The target is a bacterial DUF3303 domain-containing protein: MQFMIVERFKNRDPLPIYRRLRDKGRQMPDGLSYVASWIEPNFDRCFQVMECEIVPVVPSQEVRATIEPLL

The starting design was a 94-residue minibinder: SEKAALLLVKRAVVAQILDSLPSPKVDSTIYALEGGKVTYVADLVITRLESDDPDDPIVKAKFTLYRVVDGKKTKIKTKTLRVTEKNINSISID

Folding the sequences together gives this model.
Amino acid sequence: MQFMIVERFKNRDPLPIYRRLRDKGRQMPDGLSYVASWIEPNFDRCFQVMECEIVPVVPSQEVRATIEPLL
Amino acid sequence: SEKAALLLVKRAVVAQILDSLPSPKVDSTIYALEGGKVTYVADLVITRLESDDPDDPIVKAKFTLYRVVDGKKTKIKTKTLRVTEKNINSISID
């Protein structure tokens, strides 16, 4: 299952959230993976994609790098 | 099953609350997708409350959870939680 999150910040101020990310890292509950995020240049909206680890997404290049030593 | 899908949606709501703790206010919409279709929507409003300890913010997190069938939303649950850094790993949205 994938999740699309659309956020708006009061006064277009994302800095408190990015400071927490810098200082404490990305805190994810078990079974959820961060995929990607985007922010509008005017700081109006942020978009995030997350995925449930029951069906994890692995880029094919990472799969190849993991498997090649075992071949 | 619907119970398993709902559990995953609740985990996504918790993740978003965690990401939003330092902000004075965040309005978020969480779309759960199965096979490219939206199956659940959660509306989330987080407001920072006054706290005696600036290193331990208190937030009010209100969410409304909907099930989506054939493009139509049906409200399942509305809940308001008081969340801090101290209780963040023990919060329940059931």

The site combined an exposed strand edge with a largely hydrophobic surface. The binder's first strand paired with the target backbone at Q2, M4, V6, R8 and K10, while its first helix covered target M1, F3, I5, P29, M50, C52 and I54. Binder loops reached the target helix bearing I17, R20 and K24.

All structures and binding effects described here were computed, and none was tested experimentally. Each mutant was compared with the reference, the best design up to that point. Swaps always refer to binder residues.

## Mutant 1

L8I+D19G+Y31S was predicted to weaken binding, and no reliable pose emerged. Helix residue L8 had packed against target M1, C52 and I54, strand residue Y31 had covered target M4, and D19 had been peripheral. Isoleucine and glycine suit helices less well, and serine gives up an aromatic surface, so any of the swaps could have contributed.

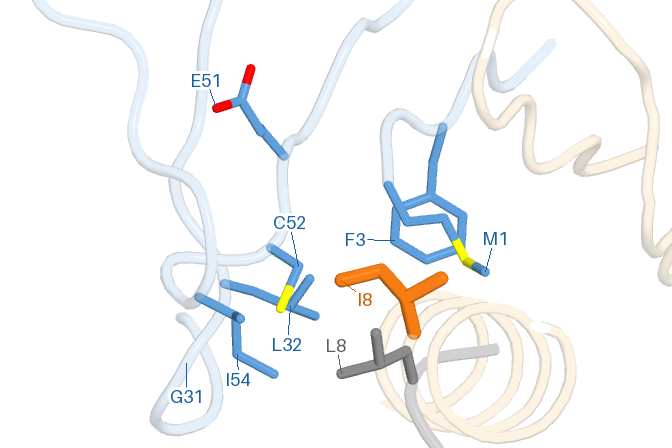
L8I, overlaid on the earlier design's pose near target M1, C52 and I54, with the old side chain gray, the new one orange and target residues blue. In every panel, a dashed line is a polar contact in that particular model; the text counts only contacts that most of the models share.

## Mutant 2

S23A+D27E+L33F strengthened predicted binding and became the reference. Loop residue 23 still touched target I17, a nonpolar partner that may suit alanine better. On the strand, E27 and F33 kept their backbone hydrogen bonds to target R8 and Q2, while packing at position 33 moved from target F3 to Q2. The gain could not be assigned to one swap.

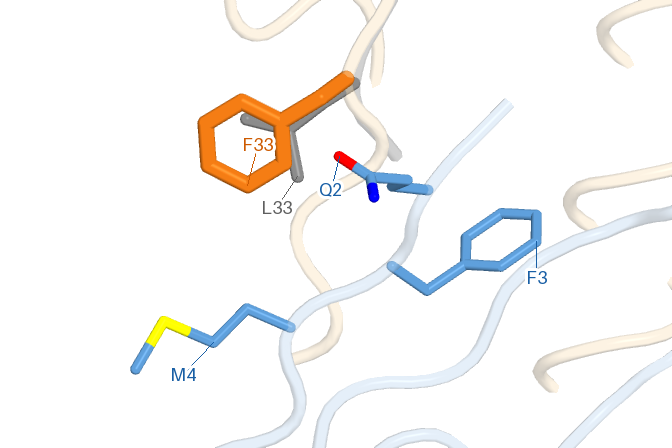
L33F beside target Q2, F3 and M4.

## Mutant 3

With V26A+E27D, the modelled interaction got weaker. Position 27 kept its backbone bond to target R8, but alanine at 26 lost valine's light contacts with target E7, F9 and I17. Both swaps introduced residues less inclined to form strands, which may have loosened the paired edge.

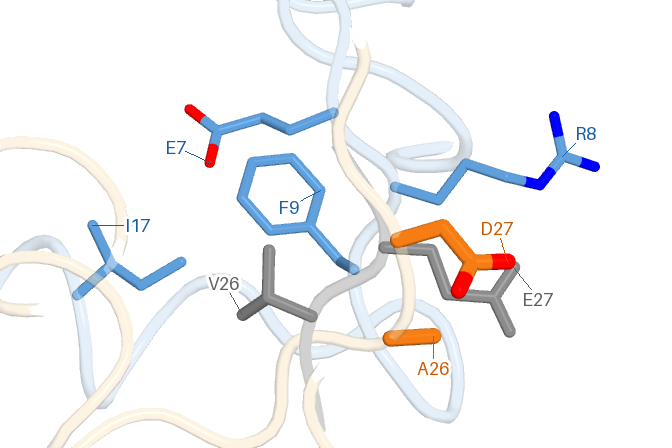
V26A and E27D near target E7, R8, F9 and I17.

## Mutant 4

Predicted binding was much weaker for V14H+L18Y+V26A, which had no dependable placement on the target. In the helix, V14 had grazed target P29, and the backbone of L18 had hydrogen-bonded to target R20. Larger, more polar rings may have fitted poorly here, although the repeated loss of V26 was another possible cause.

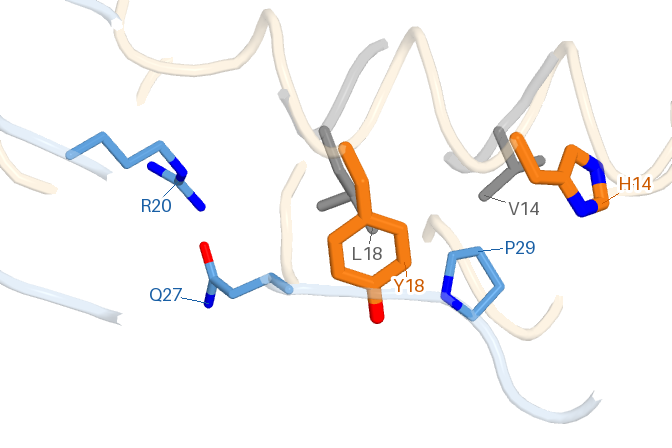
V14H and L18Y near target R20, Q27 and P29.

## Mutant 5

D19S+P22E was computed to be favorable and replaced the reference. In the loop, proline had packed against target P16, I17 and R20. Glutamate kept only R20 but added a salt bridge to it, while S19 remained peripheral. Binder R11 and V14 also gained packing on target P29, and Q16 gained a hydrogen bond to target Q48. The charge pair was a plausible source of the gain, though it was not tested alone.

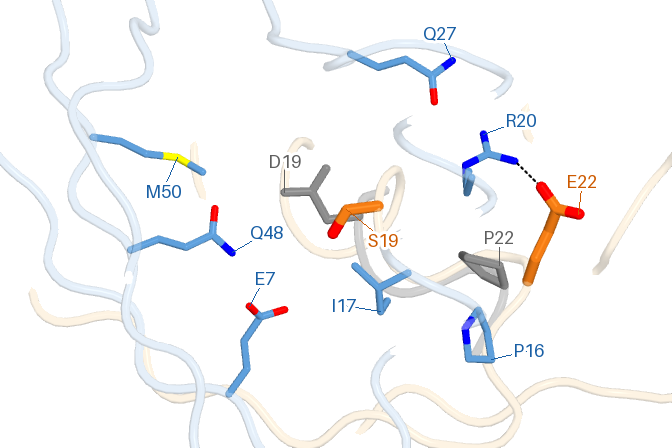
D19S and P22E with target E7, P16, I17 and R20.

## Mutant 6

K25N alone was predicted to weaken binding. Both side chains packed on target K10 at the end of the strand pairing, and the backbone hydrogen bond survived. The contacts therefore did not explain the loss.

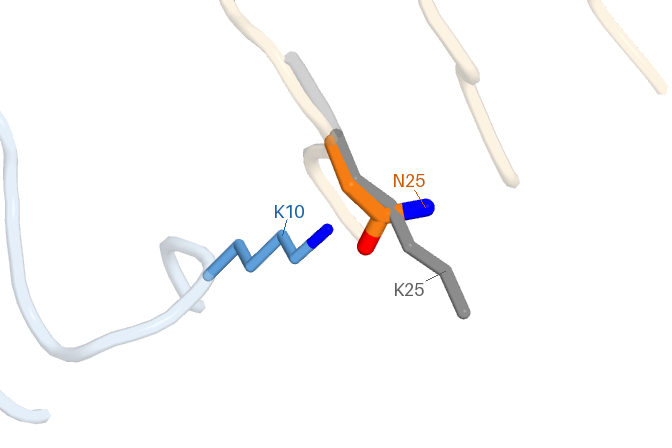
K25N beside target K10.

## Mutant 7

For E2S+V26R+T29E, the modelled interaction got far weaker, and the binding pose became uncertain. E2 had made no consistent target contact. V26, however, had packed on target F9, and T29 had paired with the backbone of target V6. Replacing two beta-branched residues with long, charged ones may have disturbed the strand.

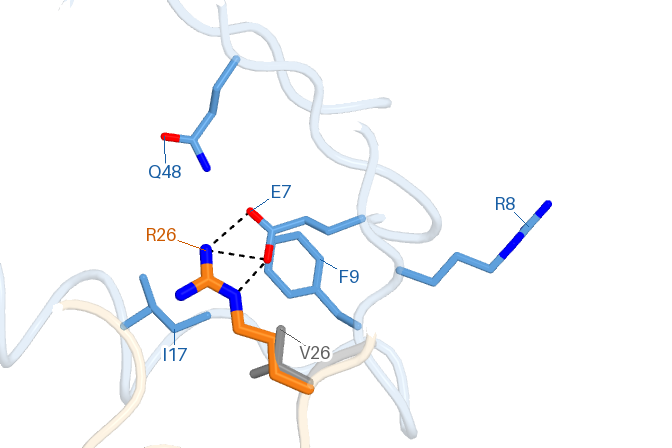
V26R near target E7, F9 and I17.

## Mutant 8

A15S+E22Y+A32G was computed to be strongly unfavorable. Helix residue 15 shifted from target M50 to P29, tyrosine at 22 touched target R20 without a salt bridge, and glycine at 32 largely lost alanine's packing on target M1 and F3. A charge pair and small hydrophobic contacts thus went together, leaving their shares of the loss unresolved.

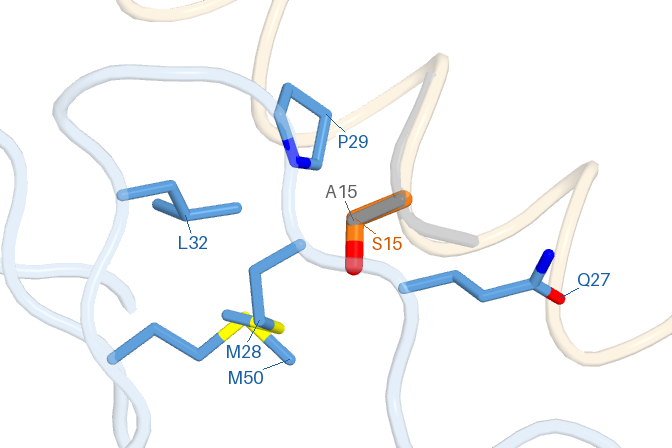
A15S near target P29 and M50.

## Mutant 9

A15G+E27Y+A32F weakened predicted binding. Y27 added packing on target R8, but G15 lost target M50, and F32 touched target F3 without retaining M1. Neighboring Y31 shifted from target M4 to V6. Together with the previous mutant, this suggested that alanine fitted well at 15 and 32, though neither position was varied alone.

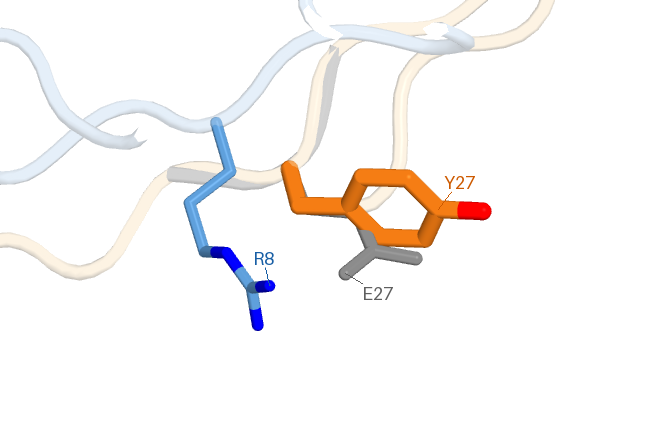
E27Y beside target R8.

## Mutant 10

L18Q left predicted binding essentially unchanged, and the reference stayed. Glutamine kept the backbone bond to target R20 and the packing on target Q27, adding a hydrogen bond to the latter. Binder V14 and A15 meanwhile lost packing on target P29 and M50, which may have offset the new bond.

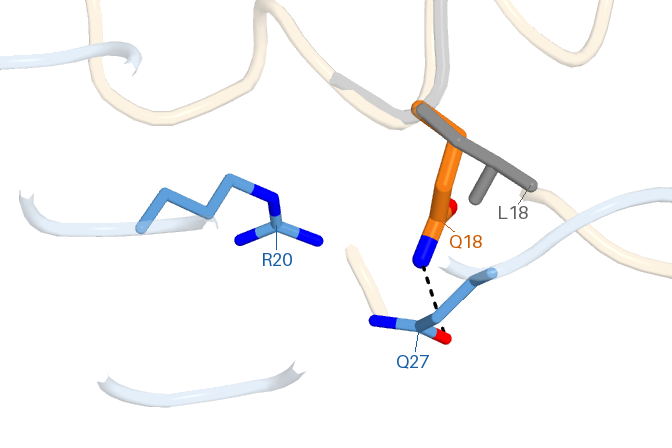
L18Q with target R20 and Q27.

## Mutant 11

Predicted binding fell sharply with S19I+Y31L+E85S, and no convincing complex was modelled. S19 had made only glancing contacts, but Y31 had covered target M4, and loop residue E85 had formed salt bridges with target R20 and K24. Serine cannot supply that negative charge. Its removal, the loss of the aromatic ring or added bulk at 19 could each have mattered.

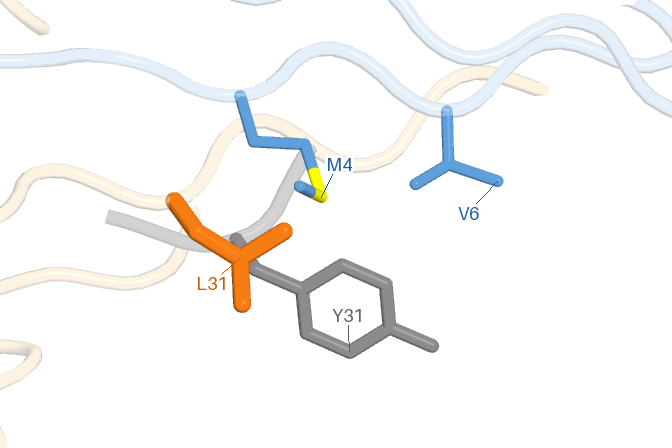
Y31L beside target M4 and V6.

## Mutant 12

The single swap A12G was computed to be unfavorable. Alanine had packed against target F3, whereas glycine only brushed F3 and L32. Binder R11 also lost its packing on target P29. The methyl group probably both filled space against the target's ring and steadied the binder helix.

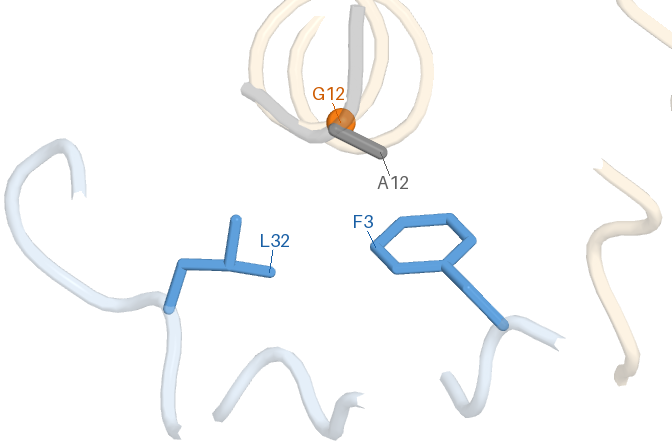
A12G near target F3 and L32.

## Mutant 13

S20W made the modelled interaction much weaker. Serine, near the helix end, had only skimmed target I17, while tryptophan packed against target E7, F9 and I17. Hydrogen bonds from binder Q16 to target Q48 and from E85 to target Q27 disappeared. The ring may have crowded the interface, so that more contact meant a poorer fit.

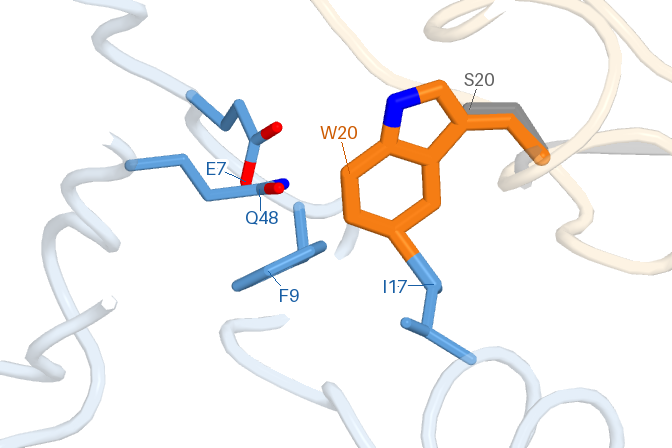
S20W among target E7, F9, I17 and Q48.

## Mutant 14

S28N was predicted to strengthen binding and was carried forward as the reference. Like serine, asparagine made only marginal contact with target I5, V6 and E7 from the binder strand. Binder P24 gained packing on target K10, while Q16 lost its bond to target Q48. These small shifts offered no clear explanation for the gain.

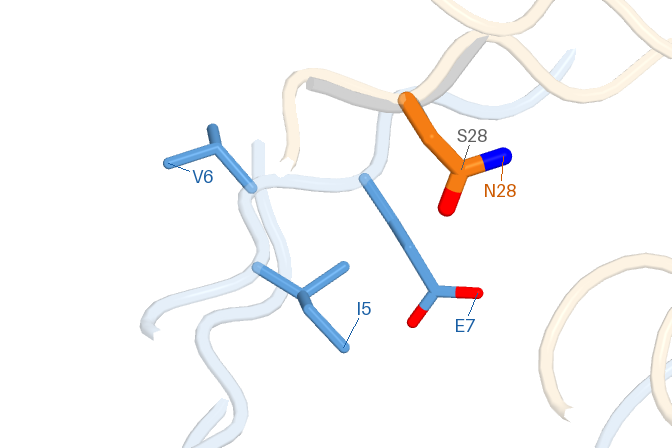
S28N near target I5, V6 and E7.

## Mutant 15

Q16R+S20I+F33L was predicted to weaken binding greatly. R16 kept the packing on target I5, replaced a hydrogen bond to target E7 with a salt bridge, and bonded to target Q48. I20 packed on target I17, and L33 regained target F3. However, binder R11 and V14 lost packing on target P29, and R11 also lost target C52. Extra bulk at 16 or 20 may have displaced the helix, consistent with the S20W result.

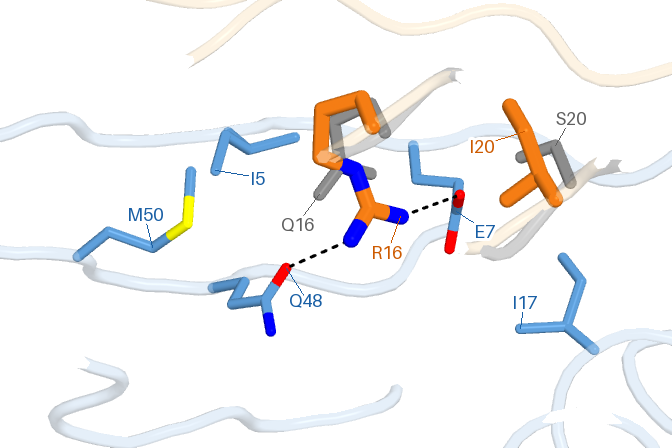
Q16R and S20I near target I5, E7, I17 and Q48.

## Mutant 16

With A5E+K25E, predicted binding stayed about the same, so neither swap was kept. Helix residue E5 packed on target M1, which alanine had only grazed. E25 retained the backbone bond and packing with target K10 but formed no salt bridge, so opposite charges nearby brought no evident benefit.

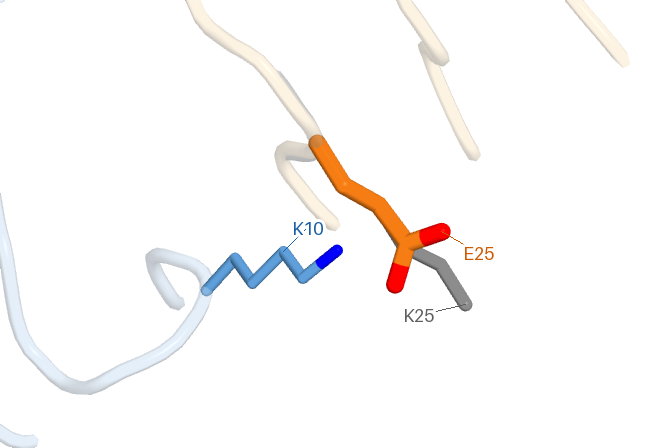
K25E beside target K10.

## The final design

The best design was mutant 14, which carried D19S+P22E+S23A+D27E+S28N+L33F: SEKAALLLVKRAVVAQILSSLEAPKVENTIYAFEGGKVTYVADLVITRLESDDPDDPIVKAKFTLYRVVDGKKTKIKTKTLRVTEKNINSISID

Its interface was modelled with confidence, and its predicted binding was far stronger than that of the starting design.

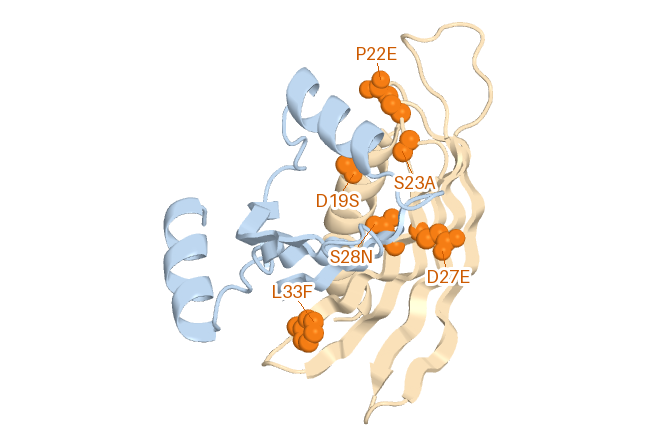
The final complex, with the target pale blue, the binder pale orange and side chains that differ from the start as orange spheres.

## What the target wants

The predictions favor a binder strand whose residues 25, 27, 29, 31 and 33 pair with the backbone of target K10, R8, V6, M4 and Q2. The best design placed Y31 over target M4, A32 against M1 and F3, and valine at 26, with N28 preferred to serine and K25 to asparagine.

On the helix, they favor compact hydrophobic packing: L8 on target M1, C52 and I54, A12 on F3, and A15 on P29 and M50, with polar Q16 reaching target E7. Acidic loop residues suit the target's basic helix, with E22 meeting R20 and E85 meeting both R20 and K24.

The clearest things to avoid are glycine at 12 and bulk at 20. Mutants that replaced V26, Y31, the alanines at 15 and 32, or the acids at 22 and 85 also had weaker predicted binding, although that evidence came only from combined swaps.